Researcher: A binder for glutathione S-transferase 1 from Eumeta variegata faces a mix of greasy and polar groups, and must cover the first without stranding the second away from water.

The target is: MRTLVLHGFSASPPVRAVMMVGDMLGLKFEYVEPDLIAGDLAKPEYAAKNPMKTIPLLEDGDFSLSDSHAIVIYLLSKYGADNKEILYPSDHRDRAVLHQRMFFDTGILFPRMRAVTLPAFLGQTSGYTDEQKAQIEDAYGMLEGYLQKSPYVAGNHLTLADICVGATATSLHELIPVDADRFPNTAAWLNRISTEECFVKQNAPGCAALATIIKTNWKKKKGE

The starting 64-residue minibinder is: MKTRRETAEEILEALEEVYEDDPELFRKVYGVDFDDLDDDEDPEELVDRMLEKAKKVAIAILNH

This is the structural model for those sequences.
Amino acid sequence: MRTLVLHGFSASPPVRAVMMVGDMLGLKFEYVEPDLIAGDLAKPEYAAKNPMKTIPLLEDGDFSLSDSHAIVIYLLSKYGADNKEILYPSDHRDRAVLHQRMFFDTGILFPRMRAVTLPAFLGQTSGYTDEQKAQIEDAYGMLEGYLQKSPYVAGNHLTLADICVGATATSLHELIPVDADRFPNTAAWLNRISTEECFVKQNAPGCAALATIIKTNWKKKKGE
Amino acid sequence: MKTRRETAEEILEALEEVYEDDPELFRKVYGVDFDDLDDDEDPEELVDRMLEKAKKVAIAILNH
């Protein structure tokens, strides 16, 4: 009997992306929440499976895989059935665009969000700087460029790209809101994906939790 | 202008909202159970302790 094990914590945008795909595929995870305060991710048995010492980590039998983008592609490829062609199209051009949008998330959008959120989590900042806002709005402009061409980031319907980019973008929107006058297609897209069942069930609670943590830390630092 | 104590009390009110929505999530991020808190707890010390624990969680969840 094979059991899919997901190590994660739902406030994490990358973990939410895996949880959303699992929900869409009807997969049942054995969900393992590491004790992050006790340092479970640094333990030798975890590090042997994921040298990055991050969440999410997927186990499928003796196969271990980290990074949410790789994990969701794996899940679609192996367990996607009727959903595979919709969420992860096999057409060479459609797949190349989808992959590029996932690299946009991991290479541009997510790192710019982390530049704001990590110092806030560490209690170091009381808000975002003008430069951080400019970098984030530059990334919103890139998103707007994609969304001028299609209602979803990689085409005419929701794919893995929207799930991964959307987990990041919804968290970022809570902190540095998308200006609908400047980025109307991005704002429309955020509204559109936020009504998807997988986003409502698996993204919204953790997104709200992360935003509250950041804003609370900003408020505490401001009072110092 | 708000005092440091008044700011801490506002933060605790916001954190209590998070606690009420999902007590298990709250314990995992902040390492505290609001139902077990002492009435004499200094708001500033409580907030500092909770945010110190949340820092450890941040490093884990803000990466791929």

Modeller: Every structure and outcome here is computed rather than measured. Each trial makes substitutions in the template, the best binder so far.

Researcher: Does Leu25Phe/Ile61Leu raise, lower or preserve predicted binding?

Modeller: It lowers it. Binder helix 2 gains an aromatic ring, and a branch moves on a helix 3 side chain. Neither template nor variant has a reliable pose, so contacts cannot explain the loss.

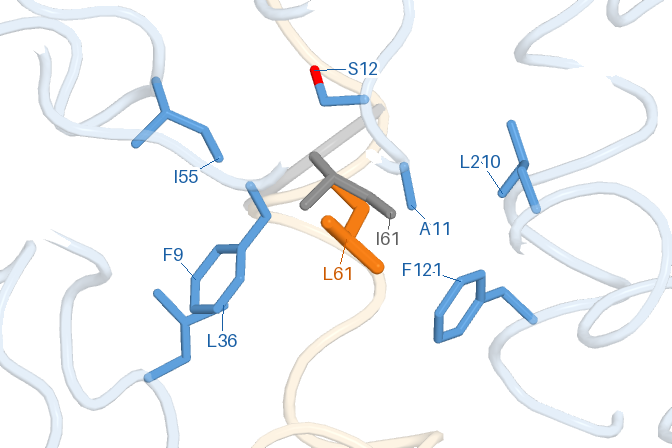
Ile61Leu near target Phe9, Ser12 and Phe121, with the old side chain gray, the new one orange and target residues blue. Here and below, any dashes link polar atoms that lie close in one sampled model; the text goes by what most predictions agree on, which may be fewer bonds.

Researcher: How does Glu10Gln/Tyr30Val fare against the template?

Modeller: It is predicted to fare worse. Helix 1 loses a negative charge and helix 2 a ring and its hydroxyl, with the binder's placement still uncertain.

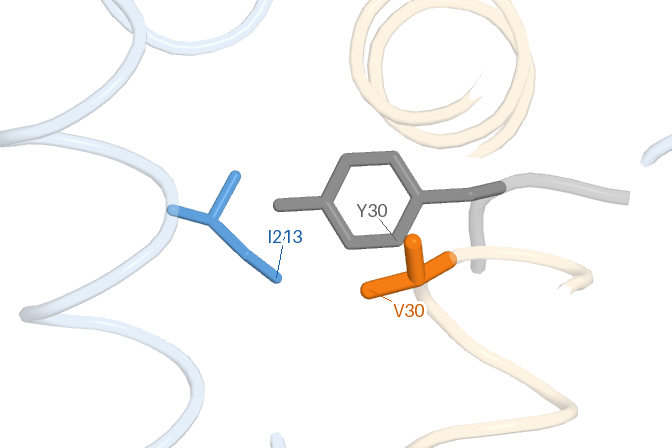
Tyr30Val with target Ile213.

Researcher: Is Tyr30Val/Lys53Val an expected improvement?

Modeller: No, a step backward, again without a trustworthy pose. Valine favors helices less than lysine does, which might matter at position 53 in helix 3.

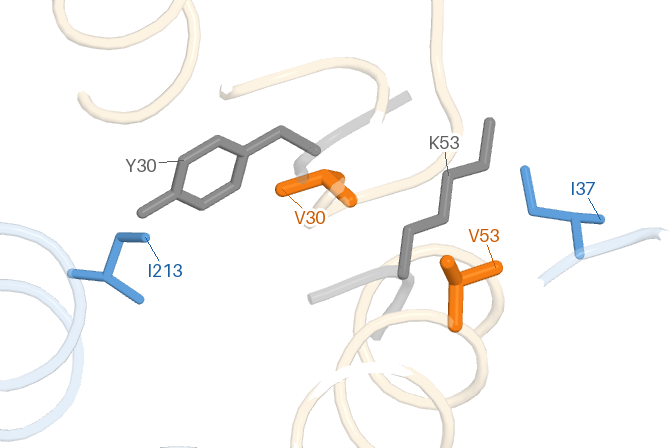
Tyr30Val/Lys53Val with target Ile37 and Ile213.

Researcher: Is Tyr30Arg/Val57His likely to hurt the interaction?

Modeller: Yes, it likely hurts. A charge replaces the helix 2 aromatic, and a polar ring replaces a small hydrophobe in helix 3. Docking remains unresolved.

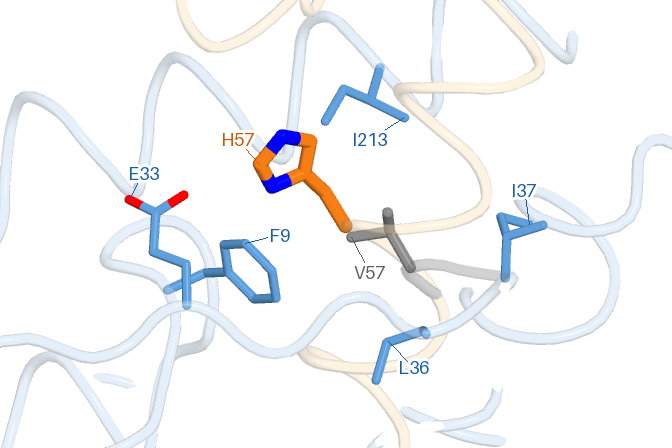
Val57His with target Phe9, Leu36 and Ile37.

Researcher: What does Ile61Met/Leu62Val do to predicted binding?

Modeller: It lowers it. The end of helix 3 and the following loop stay hydrophobic but change shape, and no dependable interface appears.

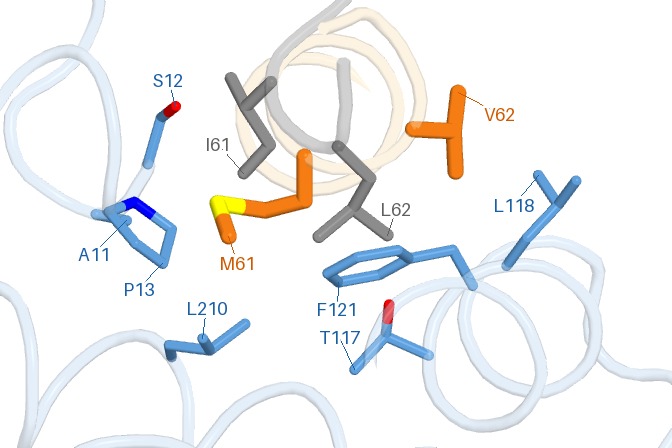
Ile61Met/Leu62Val with target Ser12, Leu118 and Phe121.

Researcher: How does Ile59Asp/Ala60Leu compare?

Modeller: It fares worse in the prediction. Helix 3 takes on an acid and a larger hydrophobe side by side. Aspartate tends to weaken a helix, but no firm pose supports an explanation.

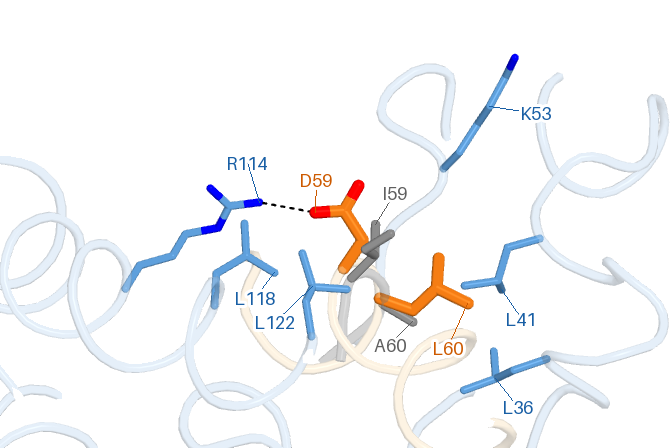
Ile59Asp/Ala60Leu with target Leu36, Arg114 and Leu118.

Researcher: Would Asp48Tyr/Ile61Asp improve on the template?

Modeller: No, it is a predicted step backward. Helix 3 loses an acid near its start and gains one near its end, and the binder still finds no settled position.

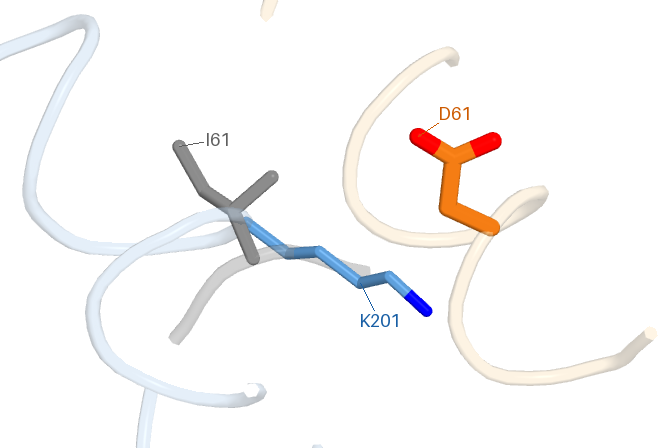
Ile61Asp with target Lys201, the old binder laid onto the new pose.

Researcher: Should Arg4Leu/Ala54Phe harm binding?

Modeller: Yes, it probably does. Helices 1 and 3 both become greasier, yet the added hydrophobic surface yields no convincing complex.

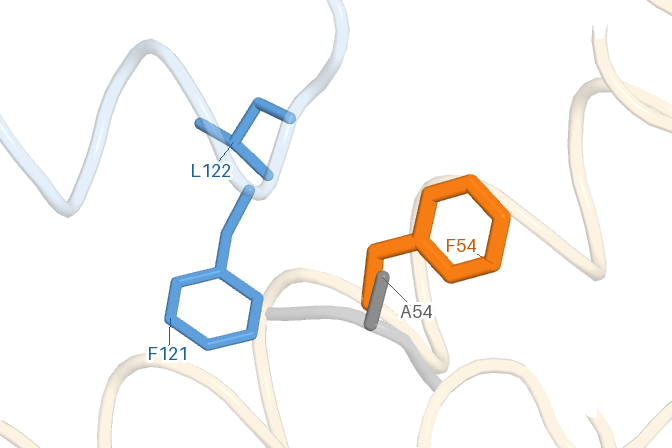
Ala54Phe with target Phe121 and Leu122, the old binder laid onto the new pose.

Researcher: Which way does Leu25His/Ala60Tyr move predicted binding?

Modeller: Down. Rings with polar groups replace aliphatic side chains in helices 2 and 3. The geometry is too uncertain to blame either.

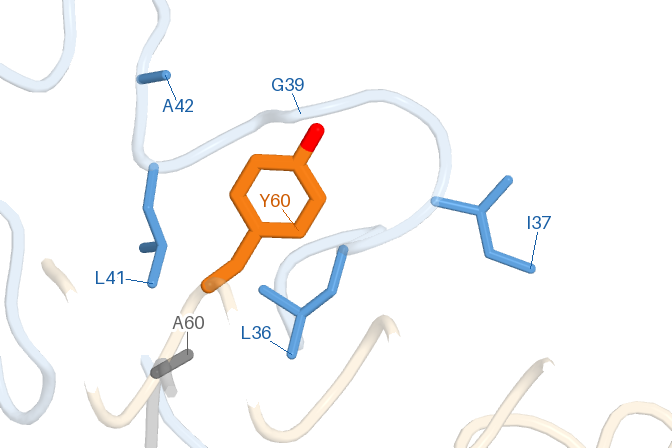
Ala60Tyr with target Leu36, Ile37 and Leu41.

Researcher: How does Lys55Phe/Lys56Phe fare?

Modeller: Worse, as modelled. Neighboring aromatics replace positive charges on helix 3 of an already acidic binder, and the pose stays undefined.

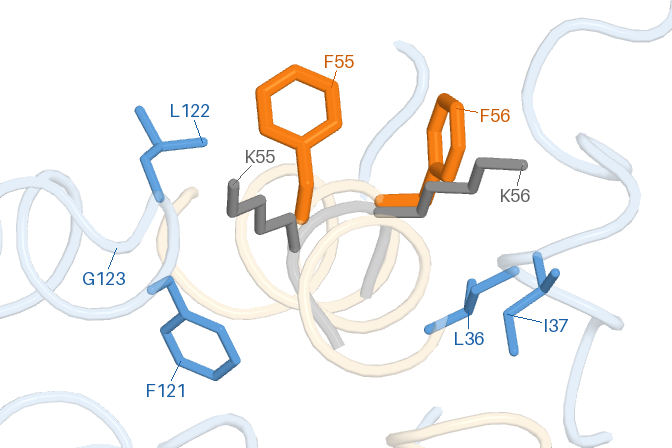
Lys55Phe/Lys56Phe with target Ile37, Phe121 and Leu122.

Researcher: Is Leu51Arg/Leu62Ile a predicted improvement?

Modeller: No, a setback. Helix 3 swaps a hydrophobe for a charge, and the terminal loop gains a β-branched residue. There are no reliable contacts to interpret.

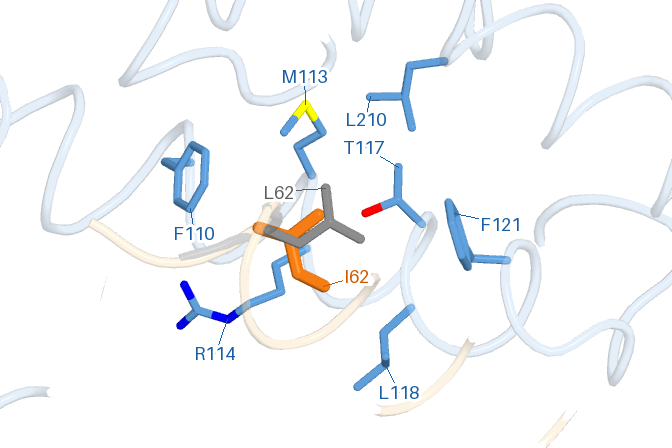
Leu62Ile with target Arg114, Leu118 and Phe121.

Researcher: Is Thr7Ala/Ile11Phe likely to hurt?

Modeller: No, it should help greatly, and it becomes the template. A credible pose now emerges. On binder helix 1, Phe11 lies against target Thr216, Asn217 and Lys220, while Ala7 just grazes target residues Lys221 through Gly223.

The ring plausibly offers a broad face to the nonpolar parts of those side chains, including the lysine's carbon stem. Alanine may leave room and steady the helix. They arrive together, so neither earns the credit alone.

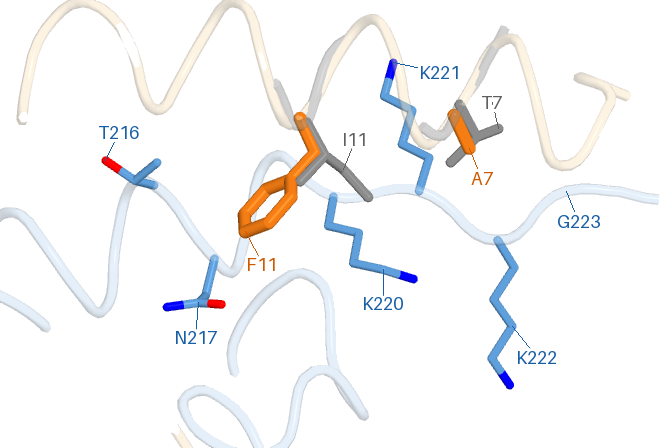
Thr7Ala/Ile11Phe with target Thr216, Asn217, Lys220 and Lys221, the old binder laid onto the new pose.

Researcher: Does Tyr30Leu/Lys56Arg raise or lower predicted binding?

Modeller: It lowers it. Binder Tyr30 hydrogen-bonds to target Asn217, whereas leucine only brushes Asn217 and Ile37. Arg56, like the lysine, rests against target Ile37 and hydrogen-bonds to its backbone.

Helix 3 also shifts its contacts: binder Ala54 and Val57 gain target Phe121, but Val57 loses Phe9 and Ile61 loses Ala11. The missing tyrosine bond is a plausible cost, though this trial does not isolate it.

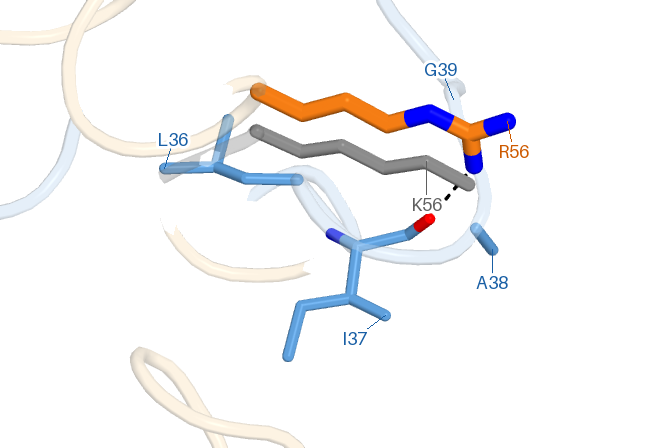
Lys56Arg with target Leu36 and Ile37.

Researcher: How does Leu25Lys/Ile59Val compare with the template?

Modeller: It is predicted to fare far worse, and the reliable pose disappears. In the template, binder Leu25 nestles against target Ala209 and Ile213, while Ile59 scarcely reaches Leu118. I suspect the charge placed on that nonpolar patch more than the trimming of a marginal contact, but both changes are present.

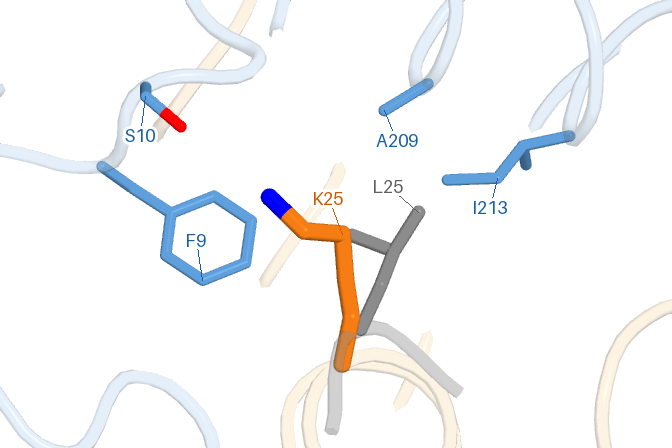
Leu25Lys with target Phe9, Ala209 and Ile213.

Researcher: Is Lys55Phe/Ile61Val expected to be an improvement?

Modeller: No, a step backward. Phe55 meets target Leu122 just as the lysine does. Val61 keeps target Phe9, Ala11 and Ser12, but loses the isoleucine's contact with Phe121 and its backbone hydrogen bond to Ser12. Binder Ala60 picks up target Ile55, evidently without compensating. Valine may be too short to span this pocket, although Phe55 could also contribute.

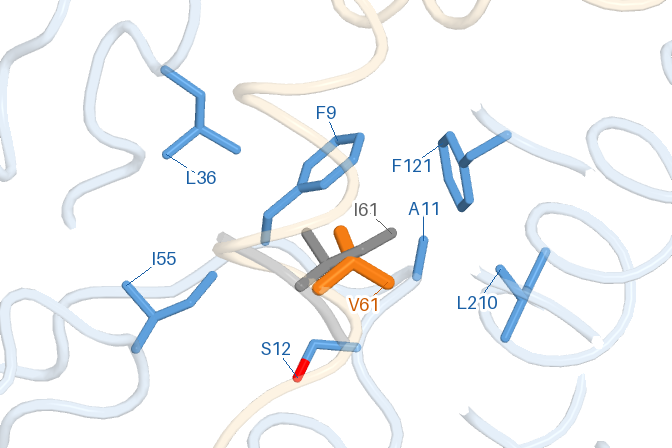
Ile61Val with target Phe9, Ala11, Ser12 and Phe121.

Researcher: Would Lys55Ala/Ala58Gly hurt the interaction?

Modeller: No, it is predicted to help a great deal, and both substitutions carry forward. Ala55 retains the lysine's contact with target Leu122. Binder Ala58 sits against target Phe121, while Gly58 only skims Phe121 and Leu118. Elsewhere, binder Phe11 gains target Lys219.

The local contacts alone do not explain so large a gain. Smaller side chains may let helix 3 settle better, which would fit both losing Phe55 variants, but that is an inference.

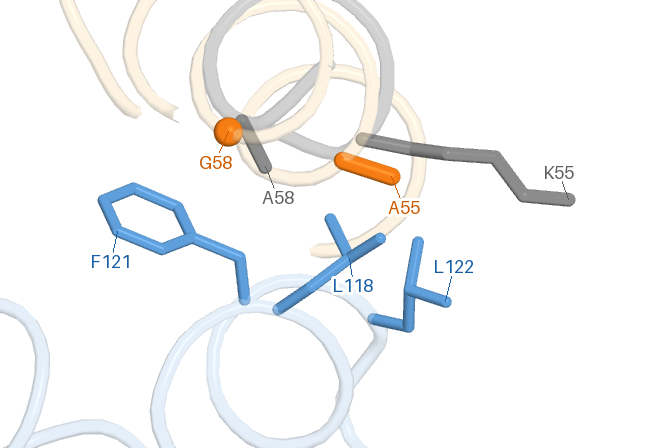
Lys55Ala/Ala58Gly with target Leu118, Phe121 and Leu122.

Researcher: What does Ala14Ile/Ala54Ser do to predicted binding?

Modeller: It raises it, giving a new template. Both alanines make only glancing contact, Ala14 with target Thr216 and Lys219, and Ala54 with Phe121 and Asn217. Ile14 now leans on Lys219, and Ser54 hydrogen-bonds to Asn217 and the backbone of Phe121. A small hydroxyl seems to suit this spot, supplying bonds that neither alanine nor the earlier phenylalanine side chain can.

Backbone-to-backbone hydrogen bonds also appear from binder Ala55 to target Phe121 and from Arg4 to Glu224, while binder Val18 loses target Thr212. Either substitution could drive the gain.

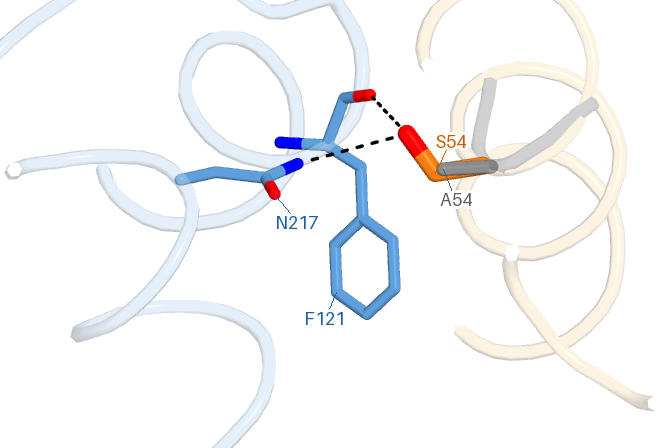
Ala54Ser with target Phe121 and Asn217.

Researcher: How does Arg4Ser/Arg27Met fare?

Modeller: About equally in the prediction, so the template stays. Binder Arg4 lies along target Gly223 and Glu224, with a backbone bond to the latter, whereas serine hardly touches either. Position 27 in helix 2 only grazes target Ile37 as arginine or methionine. Those contacts at the target's tip may be worth little, unless the methionine offsets their loss.

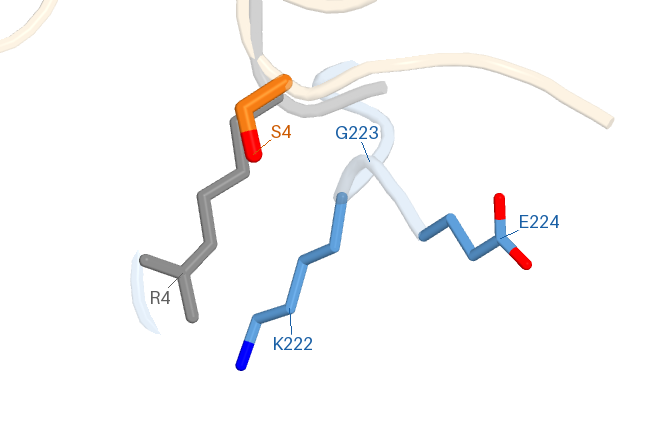
Arg4Ser with target Lys222, Gly223 and Glu224.

Researcher: Which design is best overall?

Modeller: The one carrying Thr7Ala/Ile11Phe/Ala14Ile/Ala54Ser/Lys55Ala/Ala58Gly. It is predicted to bind far better than the start, with a confidently modelled interface.

Its sequence is: MKTRREAAEEFLEILEEVYEDDPELFRKVYGVDFDDLDDDEDPEELVDRMLEKSAKVGIAILNH

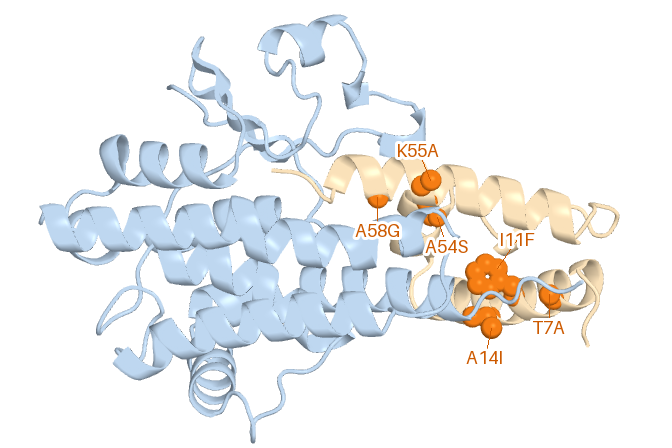
The final complex, with the target pale blue, the binder pale orange and side chains that differ from the start as orange spheres.

Researcher: What does this target want from a binder?

Modeller: The predictions favor hydrophobic side chains along the target's C-terminal stretch: an aromatic at binder position 11 against Thr216, Asn217, Lys219 and Lys220, with a small residue at 7, and aliphatic ones at 14 and 25. Tyr30 and Ser54 supply hydrogen bonds to target Asn217. Beside target Phe121 and Leu122, small residues are favored at binder positions 54, 55 and 58.

The binder's own C-terminal end adds a further hold. Val57 covers target Phe9 and Leu36, Ile61 bridges Phe9 and Phe121, and Leu62 meets Arg114, Thr117, Leu118 and Phe121. Binder Lys56 bonds to the target's Ile37 backbone. Two unvaried binder residues add polar links: Lys28 forms a salt bridge with target Glu33, and His64 bonds to Ser68 and the Asp67 backbone.

The predictions disfavor a charge at binder position 25, bulky rings at 54 or 55, and replacing Tyr30 or Ile61. Every trial pairs substitutions, so these preferences for individual positions remain inferences.